The target is the maleylpyruvate isomerase N-terminal domain-containing protein from a Chloroflexia bacterium.

Target sequence: MNAMDVVRFGHLTLLGTLEPSAMDVIDRPGACGNWSVKDIVAHLGSYELVLIGILDEVSGDGSSTILDQYRDLGPEFNDAEVIKRRDQDFDGVLNELNRAHGTVLERLSTFTPERLGFGGTIPWYGDEYSLDDLLVYMYYGHKREHAAQIAVFREAGSAKR

Starting minibinder: MALTKKEIEEIVEKENLDKLKEYVYFEDGKYKYYDTLGITQEHDELDDALIDFYLDLKWELLR

Computed backbone of the complex, before any changes:
Amino acid sequence: MNAMDVVRFGHLTLLGTLEPSAMDVIDRPGACGNWSVKDIVAHLGSYELVLIGILDEVSGDGSSTILDQYRDLGPEFNDAEVIKRRDQDFDGVLNELNRAHGTVLERLSTFTPERLGFGGTIPWYGDEYSLDDLLVYMYYGHKREHAAQIAVFREAGSAKR
Amino acid sequence: MALTKKEIEEIVEKENLDKLKEYVYFEDGKYKYYDTLGITQEHDELDDALIDFYLDLKWELLR
Repeated sequence: MNAMDVVRFGHLTLLGTLEPSAMDVIDRPGACGNWSVKDIVAHLGSYELVLIGILDEVSGDGSSTILDQYRDLGPEFNDAEVIKRRDQDFDGVLNELNRAHGTVLERLSTFTPERLGFGGTIPWYGDEYSLDDLLVYMYYGHKREHAAQIAVFREAGSAKR
Repeated sequence: MALTKKEIEEIVEKENLDKLKEYVYFEDGKYKYYDTLGITQEHDELDDALIDFYLDLKWELLR
């Protein structure tokens, strides 16, 4: 399995649903619970930054404030990170996500397939959970699920003829 | 047609992307398949469609 393909295809699926559209649709609540499409993008940007933090910690290259918050806040992390970004416009949150995605690809290029497959690399997910599992679950499937939410929400907002 | 759980397990274990060609179709200039969420995914290249489909199946086994 190629970790770069996992992360790239997950991201491309999301981007495919983010075609330019009217700003009132982008900011309208309800795409995911109370979140707007912009909020979903902000949320996914925060998760890309968490992945950078995980990859840096695993490689011994430093610490990450957002990774610490991810571990400390538990279920409250998602809304907290969305609230932090509420004052940014859509281009701002999208640019943050895309820049973080580029950094993820750079970091992943330094990992071997063997290293990506080590169990227990992410201790709060258990002894059998690997970086490969994280990438498929949270950076491929998670983005695909949110992409589906966005697509359905935008279809409902864009009256059919 | 939908793949069974057993078929998904065999494809993922053997990394048998060639088997997935039976479930990818060409329509409107795109290579398409129905993913495990029931959504049509589209790609310009057959190889990308096959890789993406394999990843979708691997995700299905993890969740």

All structures and outcomes here are computed rather than measured, with each change judged from a predicted interface.

What does Y25->F + L37->K + Q41->E + D56->K do to the starting binder? The design is predicted to bind more weakly, and the model cannot place it reliably. Binder Y25 has no regular contact, but L37, Q41 and D56 all meet target R144, with D56 forming a salt bridge. Changing so much around one arginine may be the trouble, though no single substitution can be blamed. The starting binder remains the parent sequence.

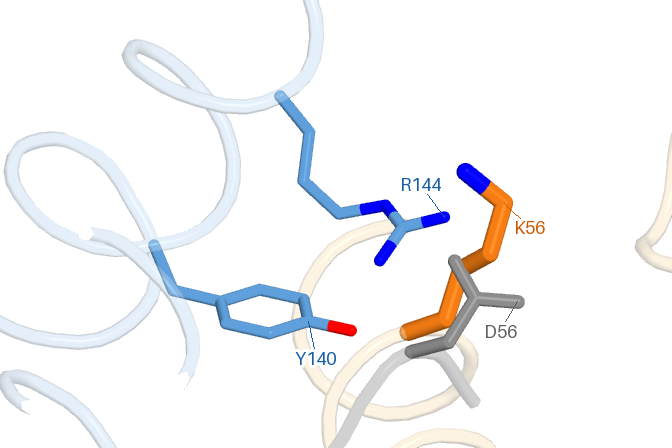
D56->K near target Y140 and R144, with the old side chain gray, the new one orange and target residues blue. Dashes in these pictures mark polar contacts in a single prediction; some don't hold up in repeat predictions, and the text doesn't count them.

How does Q41->I + I51->T + L55->I + D56->W fare? This design is expected to be a stronger binder. On the binder's third strand, I41 keeps the contact with target R144 and adds T13. On its third helix, T51 and I55 retain their predecessors' partners, while W56 trades the salt bridge for packing against target R144. Binder L37 and I39 also reach target A148 and A147, respectively. Broader nonpolar contact may explain the gain, and all four substitutions enter the parent sequence.

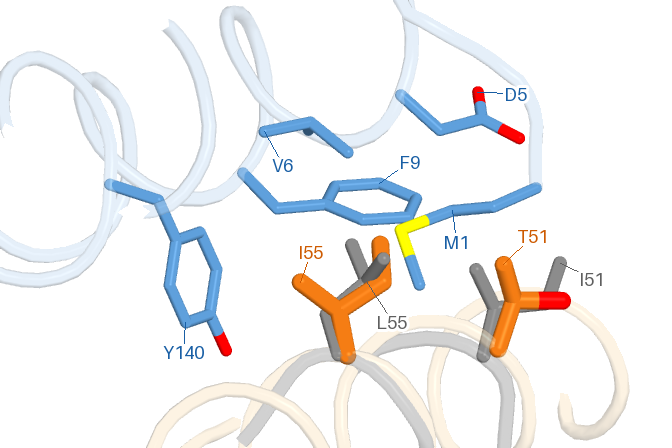
L55->I + I51->T with target M1, D5, V6, F9 and Y140.

What happens with I41->Q + W56->D + W59->D? The design is predicted to bind much more weakly, with no dependable placement. Two substitutions restore starting residues. The third removes the binder ring that lies across target Y137, Y140, G141 and E145. An aspartate would cover little of that surface and could repel target E145, though its share of the loss is unknown.

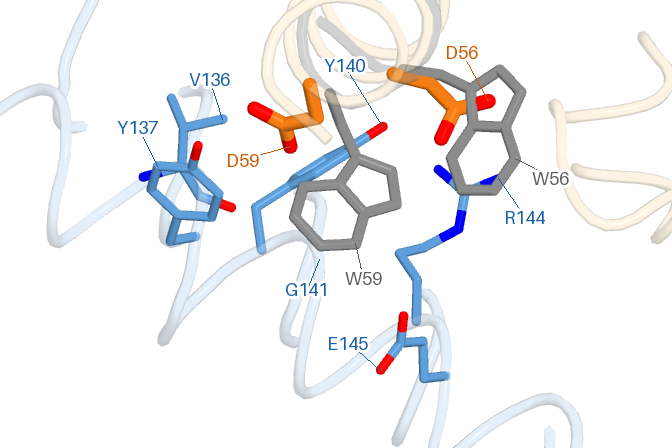
W59->D + W56->D, laid onto the parent's pose, with target Y137, Y140, G141, R144 and E145.

What about L37->K + D48->R? A weaker binder is expected. In a binder loop, L37 rests against target R144, E145 and A148, whereas K37 only grazes E145. Binder I39 also loses target A147, while R48 still touches target F9 as D48 did. The contacts suggest that a nearby opposite charge is a poor exchange for leucine's packing.

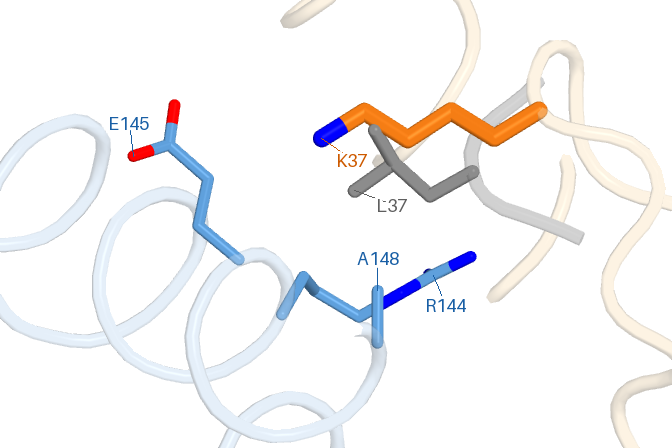
L37->K with target R144, E145 and A148.

Where does Y54->M + W56->Q + K58->R lead? This design is predicted to bind more tightly, which the contacts do not explain. Binder M54 gives up the tyrosine's contact with target M1, while R58 keeps the lysine's. Binder Q56 holds on to target Y140 through packing and a backbone hydrogen bond but leaves R144, and binder R63 loses its salt bridge to target E145. All three substitutions join the parent sequence.

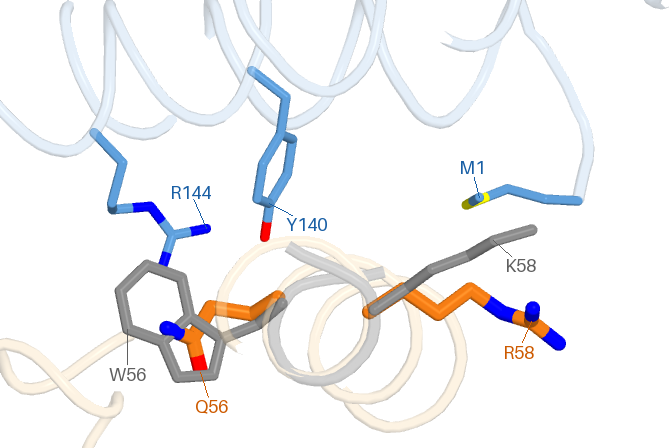
W56->Q + K58->R with target M1, Y140 and R144.

What is the effect of Q56->R + W59->F? The design is expected to be a much stronger binder. Binder F59 touches target Y137 instead of V136 and keeps Y140, G141 and E145. Binder R56 stays on target Y140, despite lying near the like charge of R144. Elsewhere, binder D52 gains packing against target Y140, L62 reaches target D133, and R63 regains its salt bridge. The smaller ring may let the helix settle better, but the two substitutions cannot be separated. Both pass into the parent sequence.

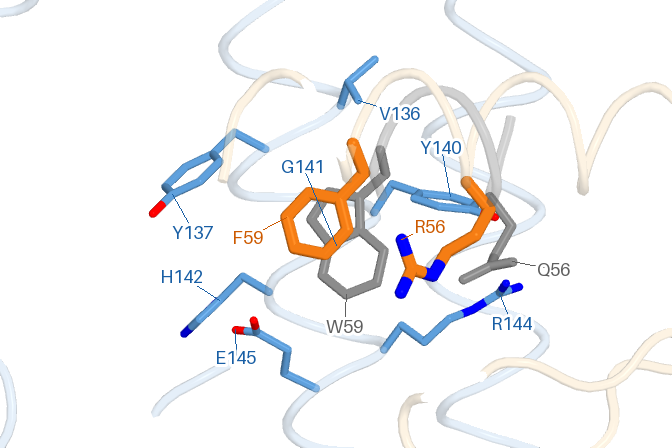
W59->F + Q56->R with target V136, Y137, Y140, G141, R144 and E145.

How does the binder respond to D44->I + R56->D? It is predicted to bind far more weakly. Binder loop position 44 has no lasting target contact either way. D56 restores the salt bridge to target R144, yet binder Y33 loses its hydrogen bond to that arginine and D52 loses its packing against target Y140. The new charge pair may disturb its neighbours, or I44 may affect the binder's own fold.

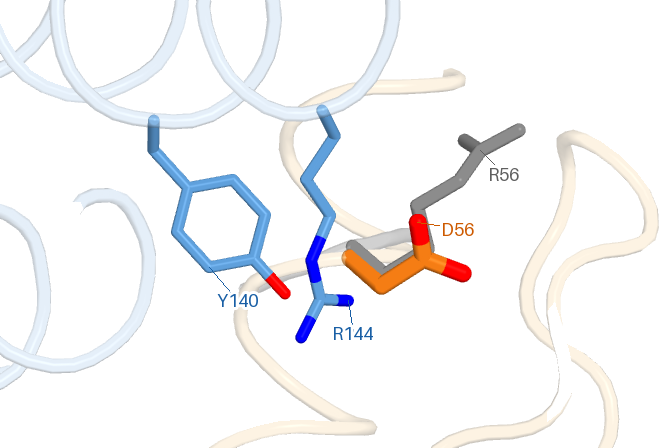
R56->D with target Y140 and R144.

What comes of D35->M + H43->K + R56->I + R58->E? A much weaker binder is expected, and its position on the target is uncertain. In the parent sequence, D35 forms a salt bridge with target R144, H43 touches target F9, and R56 sits on target Y140. Binder R58 lies against target M1 and V136 and pairs with D133. Methionine cannot make the first salt bridge and glutamate reverses the charge in the second, so lost charge pairing is a plausible cause.

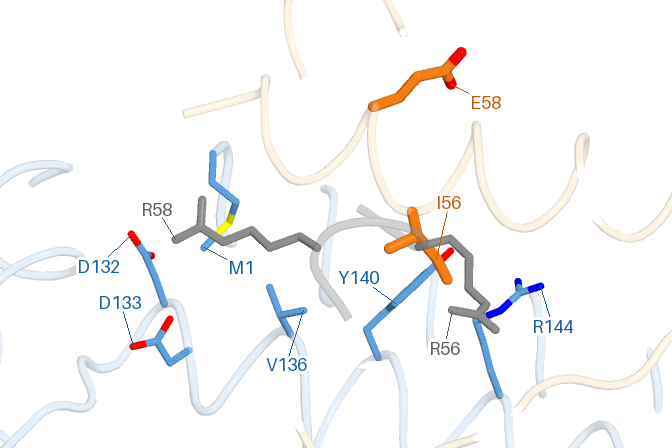
R56->I + R58->E with target M1, D133, V136, Y140 and R144.

How does D35->E + I55->Y + R58->H turn out? The design is predicted to bind much more weakly and finds no convincing fit. Binder E35 keeps the negative charge that pairs with target R144, though on a longer side chain. Binder I55 nestles among target M1, D5, V6 and Y140, where tyrosine may be too bulky. H58, shorter than arginine and mostly uncharged, is a less likely partner for target D133.

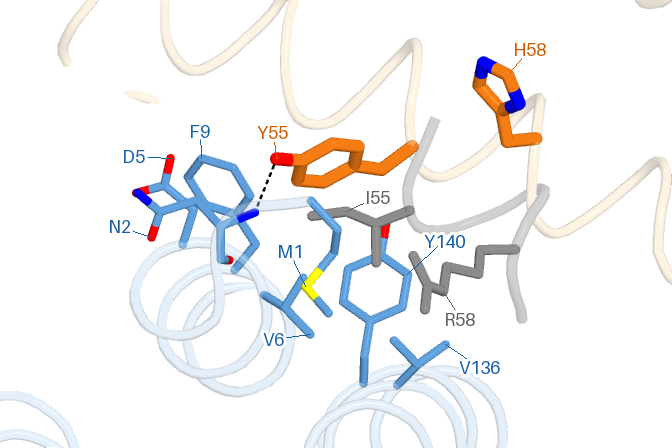
I55->Y + R58->H with target M1, D5, V6, V136 and Y140.

What follows from I41->V + R58->A? This is expected to be a far weaker binder, with no trustworthy placement. Valine trims the side chain that rests on target R144. Alanine removes both the charge that pairs with target D133 and most of the chain that lies against M1 and V136. The latter is the bigger chemical change, but either could contribute.

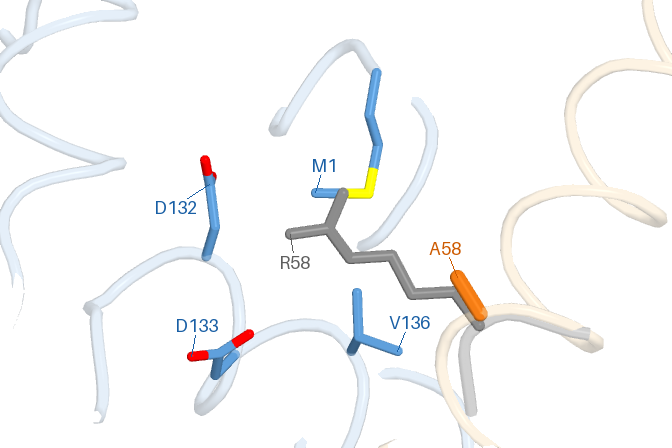
R58->A, laid onto the parent's pose, with target M1, D133 and V136.

What does I41->W + D52->Y + R56->L + R58->I bring? The design is predicted to bind much more weakly, and the model settles on no clear arrangement. Binder D52 packs against target F9 and Y140, hydrogen bonds to Y140 and forms a salt bridge with R144. Tyrosine lacks its charge and needs more room, as does tryptophan at 41. With both binder arginines also replaced, added nonpolar bulk seems unable to stand in for the polar contacts.

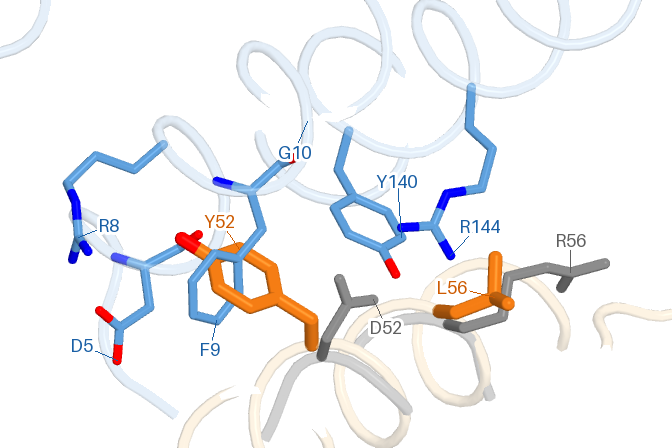
D52->Y + R56->L, laid onto the parent's pose, with target F9, Y140 and R144.

How does Y33->W + I41->K + T51->H compare with the parent sequence? It is expected to be a much weaker binder, and no reliable complex emerges. Tryptophan lacks the hydroxyl with which binder Y33 can hydrogen bond to target R144, and K41 would put a positive charge where isoleucine packs against that arginine. H51 may also crowd target D5 and F9. These remain possibilities only.

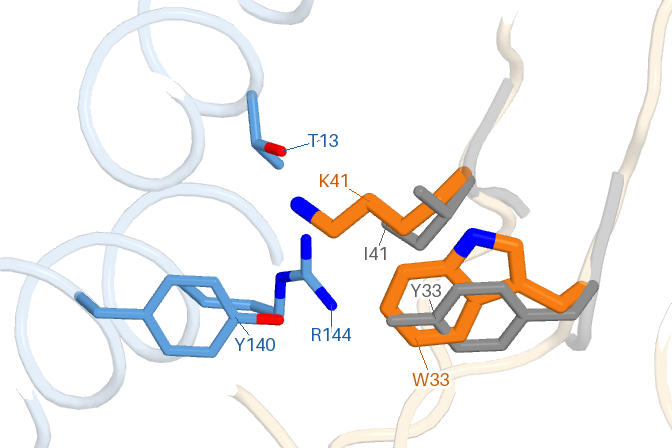
I41->K + Y33->W, laid onto the parent's pose, with target T13, Y140 and R144.

What changes with I39->L + L62->M? The design is predicted to bind far more weakly. Binder L39 keeps target A148 but exchanges R144 for A147, and M62 keeps target V136 and Y137 but leaves D133. Binder F59 shifts toward target V136 and off Y140 and E145, while D52 also stops packing against target Y140. Side-chain shape appears to matter even when nonpolar character is preserved.

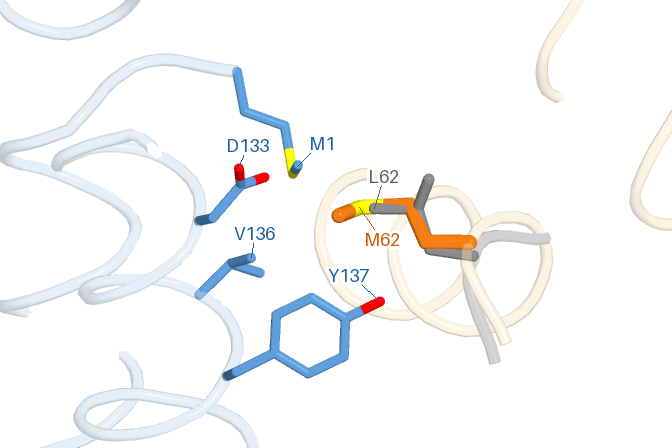
L62->M, with the old binder laid onto the new pose, near target D133, V136 and Y137.

What results from L62->M + R63->G? A much weaker binder is expected. Binder M62 again misses target D133, and G63 cannot form the terminal salt bridge to E145. Binder Y33 and I41 lose target R144, and L37 loses target E145. New bonds link binder T36, D48 and R56 to target R144, R8 and T13, respectively, which suggests that the binder has shifted into a less favorable position.

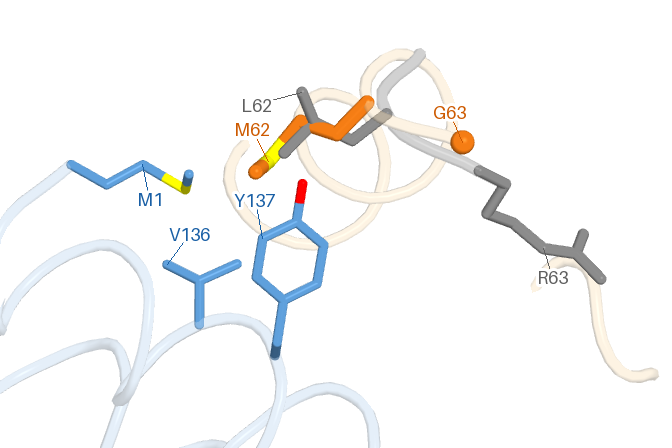
L62->M + R63->G, with the old binder laid onto the new pose, near target M1, V136 and Y137.

Where does D48->E + I55->Q leave the binder? It is predicted to bind much more weakly, with its placement in doubt. E48 lengthens a side chain that touches target F9. Q55 puts a polar amide among target M1, D5, V6 and Y140, a largely nonpolar patch that probably suits isoleucine better.

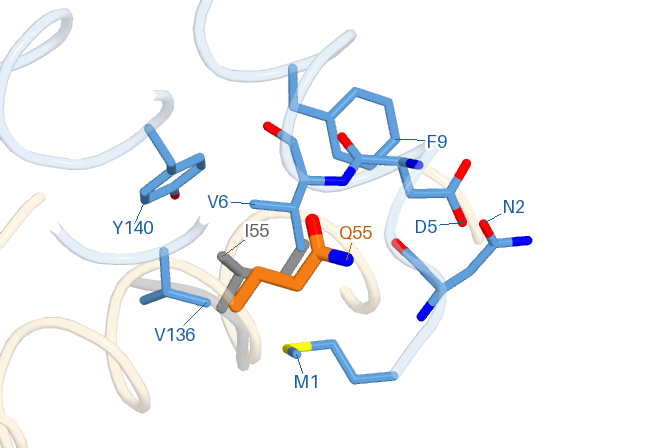
I55->Q, laid onto the parent's pose, with target M1, D5, V6, F9 and Y140.

What is the outcome of D52->S + I55->Y + R56->K? The design is expected to be a far weaker binder, and the model cannot position it with confidence. Binder S52 cannot form the salt bridge to target R144, and Y55 again brings a large ring into the patch beside target V6. K56 keeps the positive charge next to target Y140 but lacks arginine's flat end group. Any of these may contribute.

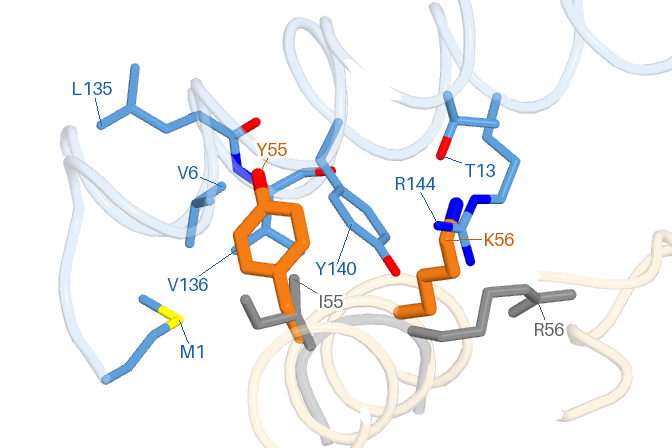
I55->Y + R56->K, laid onto the parent's pose, with target M1, V6, Y140 and R144.

How does Y33->W + L62->V perform? It is predicted to bind much more weakly. Binder W33 only brushes target Y140 and R144, without the tyrosine's hydrogen bond. The shorter V62 no longer holds target D133, V136 or Y137, although binder F59 picks up V136. Binder D35 loses its salt bridge and D52 its packing against target Y140, so both the strand and the helix seem to loosen.

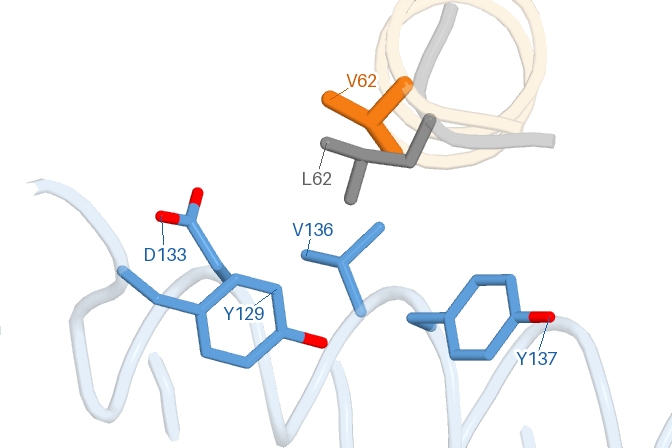
L62->V with target Y129, D133, V136 and Y137.

The best design overall is the parent sequence reached with Q56->R + W59->F. It differs from the start by Q41->I + I51->T + Y54->M + L55->I + D56->R + K58->R + W59->F and is predicted to bind much more tightly, with a confidently modelled interface.

Final sequence: MALTKKEIEEIVEKENLDKLKEYVYFEDGKYKYYDTLGITIEHDELDDALTDFMIRLRFELLR

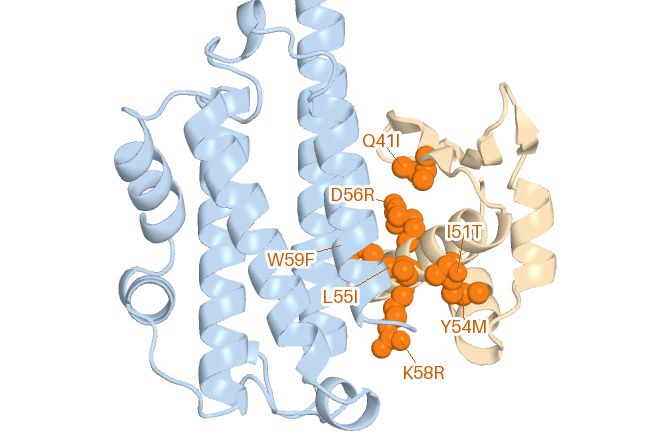
The final complex, with the target pale blue, the binder pale orange and side chains that differ from the start as orange spheres.

The predictions favor a binder that surrounds target R144 and Y140, though the role of each position is inferred from substitutions made in groups. Around R144, they favor acidic side chains at binder 35 and 52, a hydrogen-bonding tyrosine at 33, and nonpolar packing from L37, I39 and I41. Target F9 is covered by binder H43, D48, T51 and D52.

Further along the binder helix, the predictions favor a medium-sized nonpolar residue at 55 against target M1, V6 and Y140, phenylalanine at 59 over target Y137, Y140 and G141, and leucine at 62 against target V136 and Y137. Arginines complete the interface, with binder 56 on target Y140, 58 paired with D133 and 63 paired with E145.

The changes to avoid, on these predictions, are lysine at binder 37, tryptophan at 33, a large or polar residue at 55, methionine or valine at 62, and loss of the charge at 52 or 58. Charge matching alone is a poor guide: the design with aspartate at 56 gains a salt bridge to target R144, yet is predicted to bind far more weakly than its arginine-bearing parent sequence.